The surface this binder covers is mostly helical, with a run of acidic side chains beside a hydrophobic patch of methionine, leucine and phenylalanine. It belongs to a trigger factor C-terminal domain-containing protein from Candidatus Saccharibacteria.

Target sequence: MVEDETRTVSAGAQTASFEEPDLTGLTQDQLIDLFVNNLVEEKGQNISETEKQQIADDLKDAVMTEILMSLPDYLVNKINDSFENGTASEEMIESVVEESGIDASKIAEKVMIKFRDDYLNNKEEM

The binder is an antibody Fv, which starts as: VH: QVQLQESGPGLVKPSQTLSLTCSFSGFSRKQVPLAAGWIRQPSGKGLEWLAHIKILQRKHYNPSLKSRLTISKDTSKNQVSLKITSVTAADTAVYFCAHLKTPNRPFAYWGQGTLVTVSS VL: DIQMTQSTSSLSASVGDRVTITCRASQSINSNLNWYQQKPGKAVKLLIYYASNLQSGVPSRFSGSGSGTDYTLTISSLQQEDFATYFCQQGLLYPLTFGQGTKLEIK

Here is the predicted structure of the unmutated complex.
């Protein structure tokens, strides 16, 4: 079984729901992957690619969780319904976030800074 | 606060599909994005993690069950479901659902468990 | 896969005793170790997460320690209600795995 089967990580622009390679907005998963790569190198620990991918997956979940918690309920329902009926796309999620008026990039930055601090100081957050 | 309850068939015949449902209460859909897993315990044996599902239908499966597992959730009903295909007597166990937290993946809240017996 | 071993399957002790239950991982799990209590007829209860953090609502007589591959759950003064089976679980890598359990019997 693929360890991360629900994480249809956006692979390549033509097969994934990436907006642009220049990292404006929708490539948040790519930003997190780069962030985790740099963080692991900074710490200098010998960890497997599997462990590194799970760290990245956990951070992606943490960021998205905080974004969902910042949305009004009807927009959270809209996103959840789209995943449950198989119509979800990165474009749909972007439009929901834009409709909400929240600053998703600022939310992600805050979560990632906290994660970095915890990781480099050998702390874990529950 | 958060409460979980399993529902299952009790008895399933070999080669059939076992279907289980976990119902959540004590939280809003917004407050806690539904993340739940399934663990089983054969009589007199240890706990075996089967699968869990996270936000946005992200899923992880125990590879030992060779793709016999399907996990899904219906957030409008606050339910998570597990199907196990082609069951045998080895699938006889108490089945628990539990709320999963990340990172570190502790199962913070568990249901009482439901016994499923696979017998002809 | 990371195997979790609880070398003691059953342990007898008296009310008031200090009890330790050990858990060993087949590789370093960087404190990604959780402890659970299972009583007959009741939902499983999380006691300790991330090796040493006490879950809300769990009595302070429970504590966890350890690092790397070796972890310990300690009950500082055993109470009548602590009769149960105790499991460790690693949360570092999939598949998530549990120890076989240690049944604590009170005499």
């Amino acid at each position: 079984m693929v360890e991360d089967e629900t994480r249809t990580v956006s692979a390549g622009a033509q097969t994934a729901s990436f907006e642009e390679p220049d990292l404006t907005g929708l490539t948040q998963d790519q930003l997190i992957d780069l962030f985790v790569n740099n963080l692991v190198e900074e710490k200098g620990q010998n960890i497997s690619e599997t462990e590194k991918q799970q760290i990245a997956d956990d951070l992606k979940d943490a960021v998205m969780t905080e974004i969902l918690m910042s949305l009004p309920d009807y927009l959270v329902n809209k996103i959840n319904d789209s995943f449950e009926n198989g119509t979800a796309s990165e474009e749909m999620i972007e439009s929901v976030v834009e409709e909400s008026g929240i600053d998703a990039s600022k939310i992600a930055e805050k979560v990632m800074i906290k994660f970095r601090d915890d990781y480099l100081n050998n702390k874990e957050e529950m | 606060q958060v409460q979980l309850q399993e529902s299952g068939p009790g008895l399933v015949k070999p080669s059939q599909t076992l279907s289980l449902t976990c119902s959540f209460s004590g939280f809003s859909r917004k407050q806690v994005p539904l993340a739940a897993g399934w663990i089983r315990q054969p009589s007199g044996k240890g706990l075996e993690w089967l699968a869990h599902i996270k936000i946005l239908q992200r899923k992880h499966y125990n590879p030992s069950l060779k793709s016999r597992l399907t996990i899904s959730k219906d957030t409008s009903k606050n339910q998570v479901s597990l199907k196990i295909t082609s069951v045998t007597a080895a699938d006889t166990a108490v089945y628990f659902c539990a709320h999963l937290k990340t990172p570190n993946r502790p199962f913070a809240y568990w249901g009482q468990g439901t016994l499923v017996t696979v017998s002809s | 896969d990371i195997q979790m071993t609880q070398s003691t399957s059953s342990l007898s002790a008296s009310v008031g005793d200090r009890v330790t239950i050990t858990c060993r991982a087949s590789q370093s799990i960087n404190s990604n170790l959780n402890w659970y209590q299972q009583k007959p007829g009741k939902a499983v209860k999380l006691l300790i997460y991330y090796a040493s953090n006490l879950q809300s609502g769990v009595p302070s007589r429970f504590s966890g320690s350890g690092s790397g591959t070796d972890y310990t759950l300690t009950i500082s003064s055993l109470q009548q209600e602590d009769f149960a089976t105790y499991f460790c679980q690693q949360g570092l890598l999939y598949p998530l795995t549990f120890g076989q359990g240690t049944k604590l019997e009170i005499k």

All structures here are computed, as is each verdict on whether binding strengthens, weakens or holds; nothing is measured. Binder residues carry H: or L: for the heavy or light chain, target residues have no prefix, and numbering is sequential along each chain. Each candidate is built on and compared with the parent, the best design so far.

The first candidate, H:Q57H, is predicted to bind more tightly than the starting design. In CDR-H2, the glutamine only rests against Phe83. Histidine keeps that contact, adds packing against Glu84 and hydrogen-bonds to Asn80, suggesting that a flat ring with polar nitrogens suits this mixed surface. This becomes the parent.

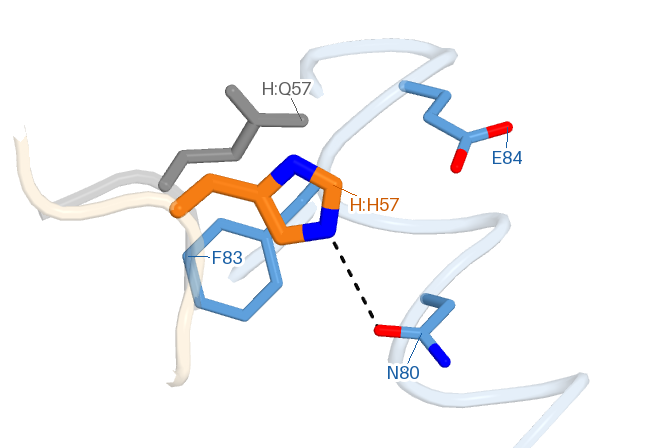
H:Q57H beside Asn80, Phe83 and Glu84, with the old side chain gray, the new one orange and target residues blue. Here and below, any dashes link polar atoms that lie close in one sampled model; the description keeps to bonds found in a majority of the models.

With H:I55V/H:L56H, predicted affinity increases. Both old CDR-H2 residues lean on hydrophobic side chains, including Met64. The binder shifts, and H:His56 hydrogen-bonds to Asp57 and Asp61 while lying against Lys60 and Met64. H:Val55 touches Thr65 and bonds to Asp61 through its backbone, and H:Lys54 moves its salt bridging from Asp61 to Asp57 and Asp58. The new polar network plausibly helps, though this candidate cannot separate the substitutions. Both are carried forward.

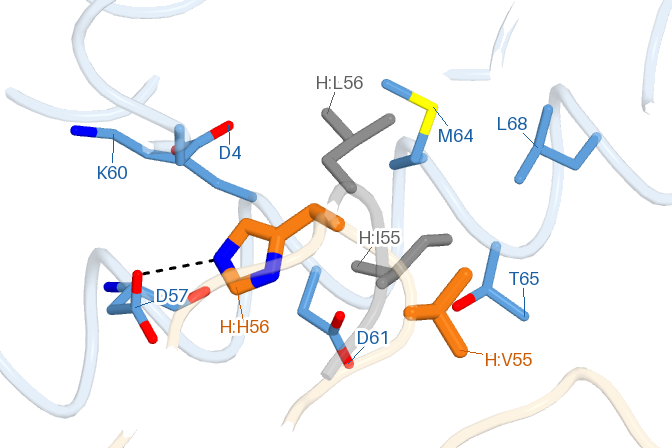
H:I55V/H:L56H with Asp57, Lys60, Asp61, Met64, Thr65 and Leu68.

H:R29Y/H:K54R is predicted to bind far more weakly. Position H:29, in CDR-H1, makes no lasting contact before or after. H:Arg54 forms salt bridges with Asp58 and Asp61 instead of Asp57 and Asp58, and H:His56 loses its hydrogen bonds to Asp57. The bulkier cation may disturb the network, but its effect is not isolated.

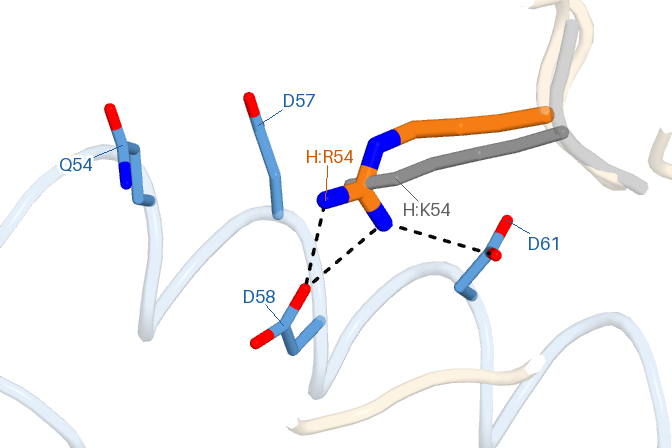
H:K54R with Gln54, Asp57, Asp58 and Asp61.

For H:Q31E/H:K54R, predicted affinity decreases sharply. Neither residue at H:31 engages the target steadily. Arginine takes the same partners as before, the binder moves, and H:His56 loses its bond to the Asp57 backbone. H:K54R, common to both setbacks, is their likeliest cause, and neither pair is kept.

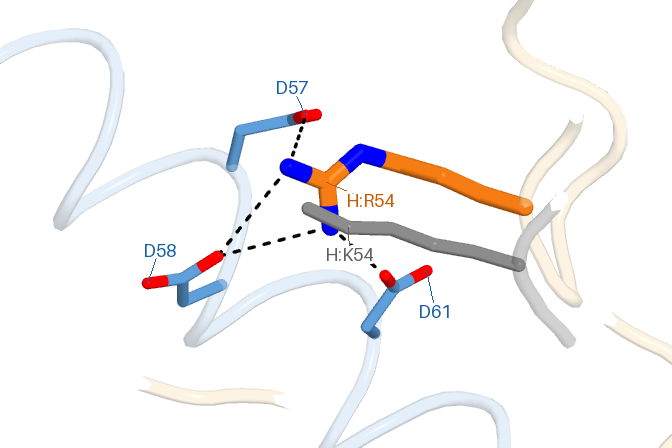
H:K54R among Asp57, Asp58 and Asp61.

H:T102R leaves predicted affinity about the same. In CDR-H3, threonine hydrogen-bonds to Asp61, whereas arginine forms salt bridges with Asp61 and Glu125 and bonds to Thr65. However, the binder shifts and H:Pro33 leaves Thr65 and Met69, so gains and losses may cancel. The parent stays.

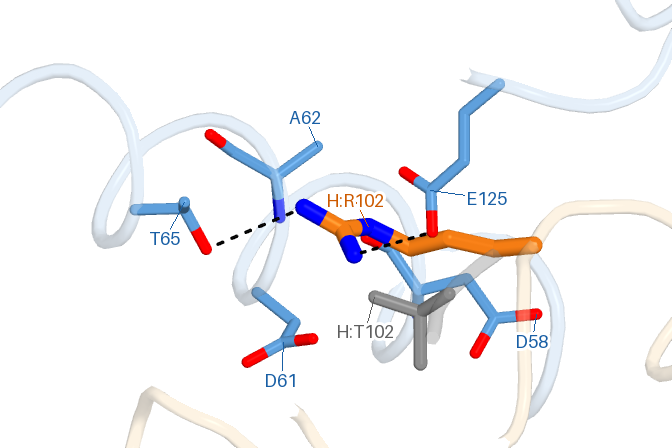
H:T102R with Asp58, Asp61, Ala62, Thr65 and Glu125.

Much weaker binding is predicted for H:H56K/L:Y94L. Lysine gives up the histidine's bonds to Asp57 and Asp61 and lies against Met64 and Phe83, so positive charge alone does not appear to secure the aspartates. In CDR-L3, leucine loses the tyrosine's contact with Gln54. Either loss could matter, and both substitutions are dropped.

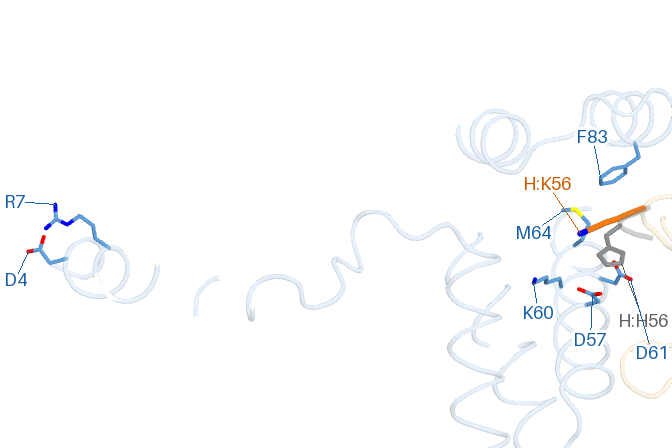
H:H56K with Asp57, Lys60, Asp61, Met64 and Phe83.

H:H56L/H:T102D is predicted to bind more weakly. Leucine settles on Met64 and Phe83 without the histidine's hydrogen bonds. H:Asp102 loses the threonine's bond to Asp61, as might be expected when a carboxylate replaces a donor facing an acid. Their shares are unresolved, and the parent stands.

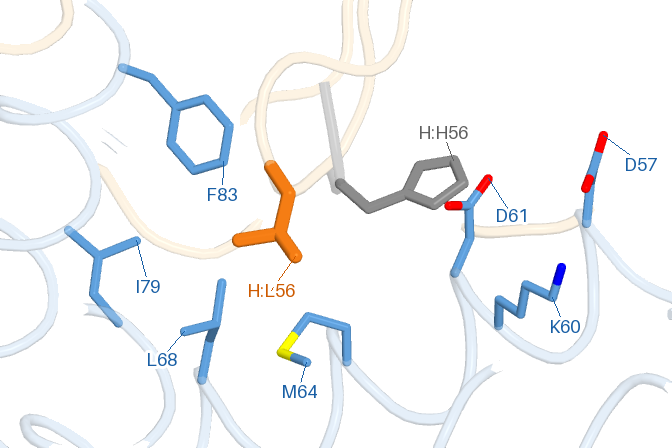
H:H56L with Asp57, Asp61, Met64, Leu68 and Phe83.

Predicted affinity increases with H:K30V/H:R58N. In CDR-H1, valine gives up the lysine's hydrogen bond to the Leu71 backbone. In CDR-H2, asparagine replaces a salt bridge to Asp57 with a hydrogen bond. The binder resettles, with H:Val32 taking over from H:Pro33 against Met69. These contacts do not readily explain the gain. The pair joins the parent.

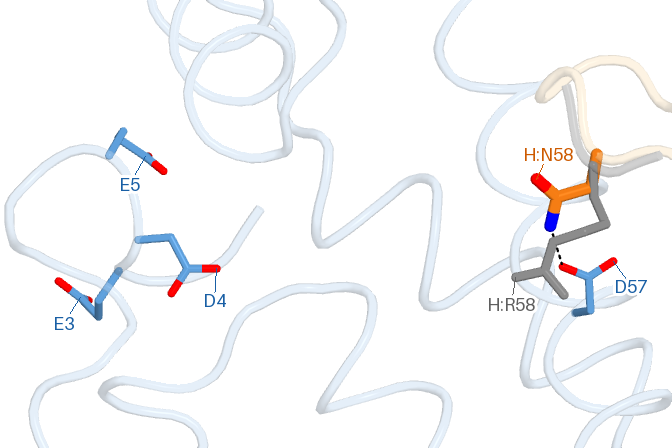
H:R58N with Glu3, Asp4, Glu5 and Asp57.

H:V55L/L:L93F brings a large decrease in predicted affinity. H:Leu55 reaches Met64 and Leu68, abandoning the valine's contacts with Asp61 and Thr65, and in the shifted complex H:Lys54 loses its salt bridge to Asp57. L:Phe93 only grazes Glu51, where leucine sits snugly. Extra bulk at either site may displace the binder, and neither substitution is kept.

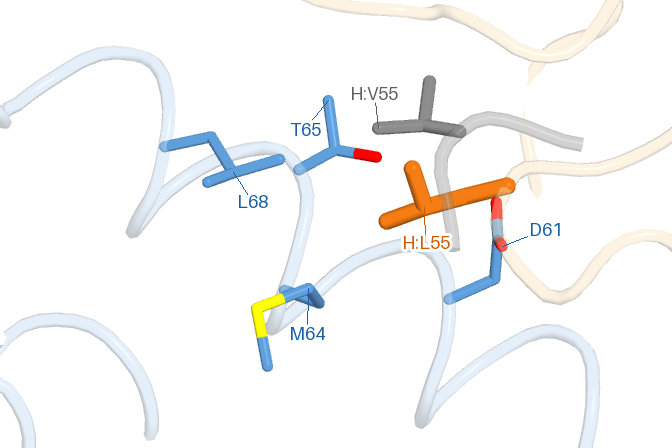
H:V55L with Asp61, Met64, Thr65 and Leu68.

The candidate H:H56E is predicted to bind much more weakly. Glutamate lies against Met64 and Phe83, and the histidine's bonds to Asp57 and Asp61 vanish. Its neighbours H:His57 and H:Asn58 also lose hydrogen bonds. Repulsion from the aspartates probably compounds the loss of a donor, and the parent keeps its histidine.

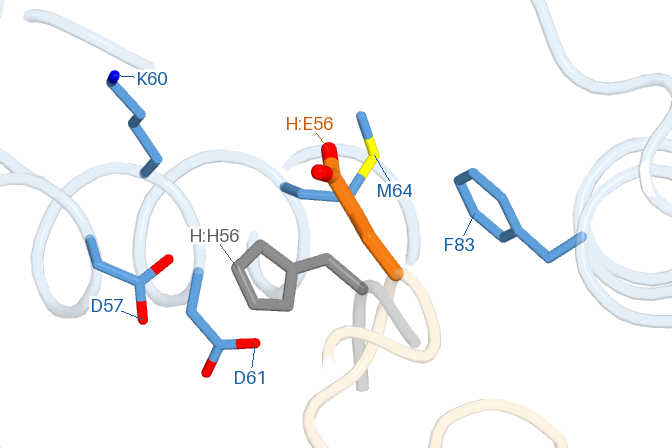
H:H56E with Asp57, Lys60, Asp61, Met64 and Phe83.

With H:H56L alone, predicted affinity decreases. Leucine again exchanges the aspartate bonds for packing against Met64 and Phe83, while H:Asn58 and H:His60 lose their bonds to Asp57. This reversion, which is not kept, isolates the value of H:His56: hydrophobic contact apparently cannot replace its hydrogen bonding.

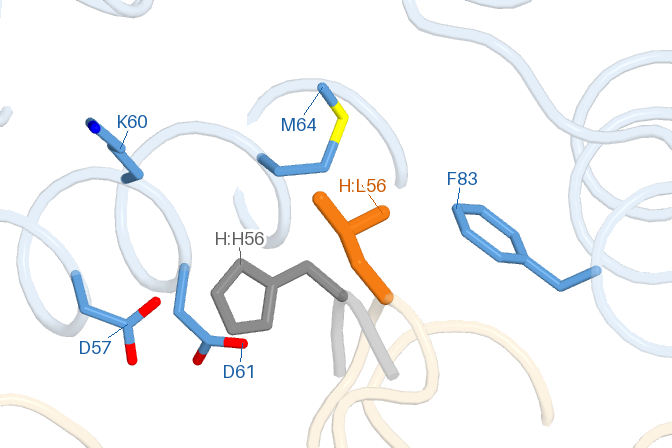
H:H56L beside Asp57, Lys60, Asp61, Met64 and Phe83.

L:Y50S is predicted to bind about as tightly as the parent. In CDR-L2, tyrosine merely brushes Asn122 and serine brushes Glu124, so this peripheral position seems to contribute little. Tyrosine stays.

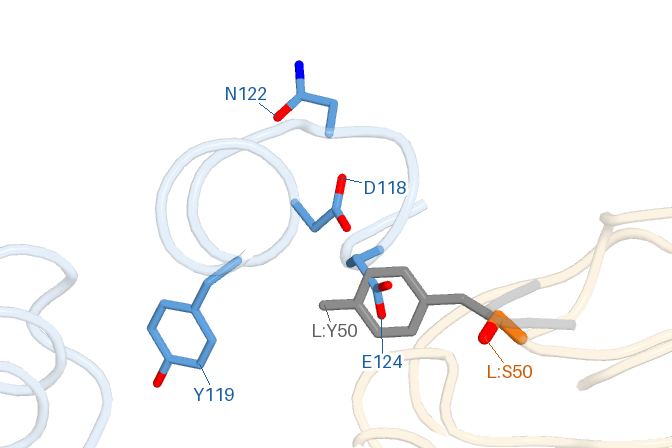
L:Y50S near Asp118, Tyr119, Asn122 and Glu124.

For H:N58D/L:Y94R, predicted affinity falls steeply. H:Asp58 puts a negative charge beside the target's Asp57, where asparagine offers a hydrogen bond. L:Arg94 keeps the contact with Gln54 and gains a salt bridge to Asp57, while H:His56 loses its bond to that residue's backbone. Repulsion is a plausible cause, although arginine may also upset the network. The pair is discarded.

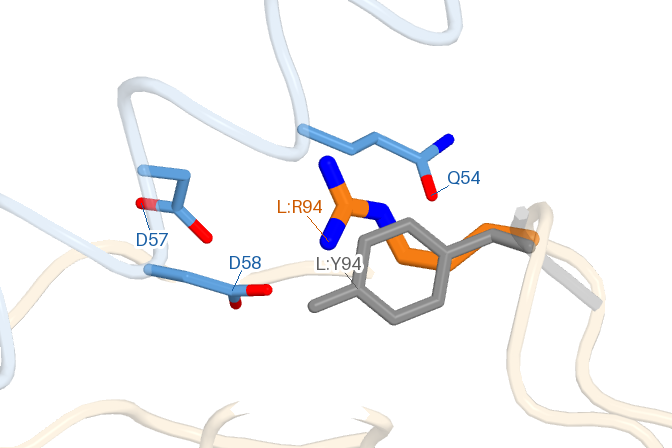
L:Y94R with the target's Gln54, Asp57 and Asp58.

H:H57Q is predicted to bind far more weakly. Glutamine retains Phe83 but loses Asn80 and Glu84, and H:Val55 comes away from Thr65. This mirrors the first candidate and supports the inference that histidine's additional contacts matter. The parent is unchanged.

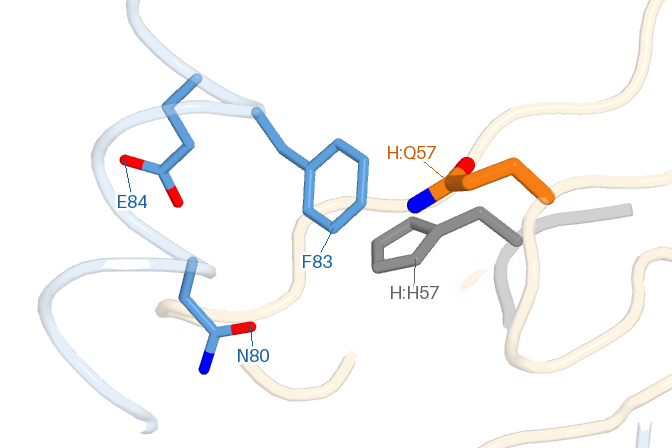
H:H57Q with Asn80, Phe83 and Glu84.

Weaker binding is predicted for H:R29L/H:H56L. In this parent, H:Arg29 bonds to the backbones of Met69 and Leu71 and pairs with Asp73, none of which leucine does. H:Leu56 again forfeits the aspartates, and as the binder moves, H:Val30 gains packing while H:Val32 loses it. Since H:H56L alone is also unfavorable, the cost of losing arginine is unclear. Neither substitution is kept.

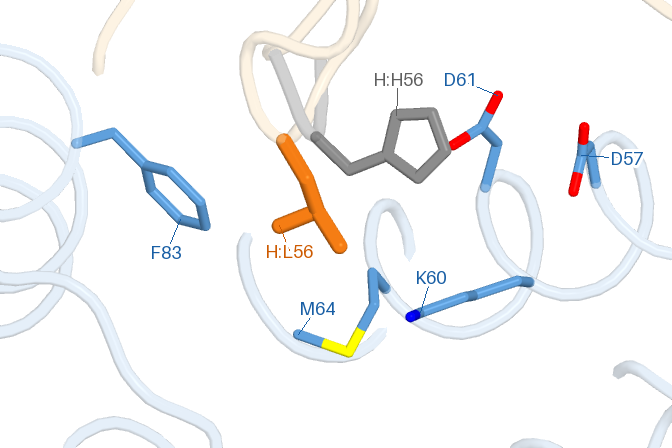
H:H56L shown with Asp57, Lys60, Asp61, Met64 and Phe83.

The best design overall carries H:K30V/H:I55V/H:L56H/H:Q57H/H:R58N. It is predicted to bind far more tightly than the start, and its interface is modelled with confidence.

Final sequence: VH: QVQLQESGPGLVKPSQTLSLTCSFSGFSRVQVPLAAGWIRQPSGKGLEWLAHIKVHHNKHYNPSLKSRLTISKDTSKNQVSLKITSVTAADTAVYFCAHLKTPNRPFAYWGQGTLVTVSS VL: DIQMTQSTSSLSASVGDRVTITCRASQSINSNLNWYQQKPGKAVKLLIYYASNLQSGVPSRFSGSGSGTDYTLTISSLQQEDFATYFCQQGLLYPLTFGQGTKLEIK

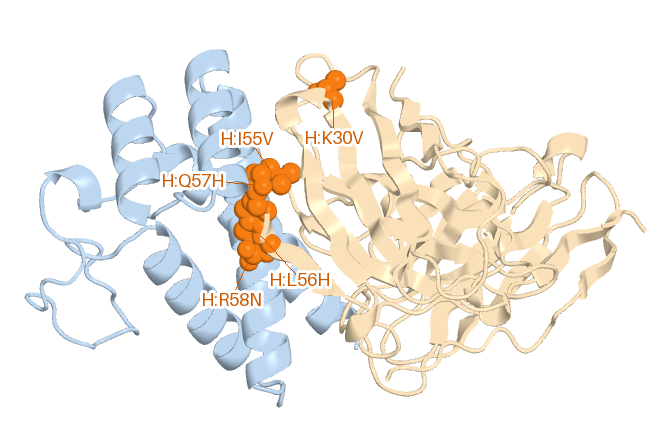
The whole final complex, with the target pale blue, the binder pale orange and side chains that differ from the start as orange spheres.

Against this target, the predictions favor a CDR-H2 that combines hydrogen bonding with close packing. The firmest evidence supports histidine at H:56, engaging Asp57 and Asp61, and at H:57, spanning Asn80, Phe83 and Glu84. Paired substitutions point less directly to lysine at H:54, compact valine at H:55 and neutral asparagine at H:58. Around this core, H:Val32 covers the hydrophobic patch, H:Arg29 meets Asp73, H:Thr102 and H:Arg105 bond to Asp61 and Asp58 respectively, and CDR-L3 rests on Glu51 and Gln54.

The predictions disfavor acidic side chains facing the aspartates, trading histidine's hydrogen bonds for hydrophobic contact, and probably extra bulk at H:54 or H:55. They do not reliably reward an added salt bridge, and the designs they favor most keep the network around Asp57 and Asp61 intact.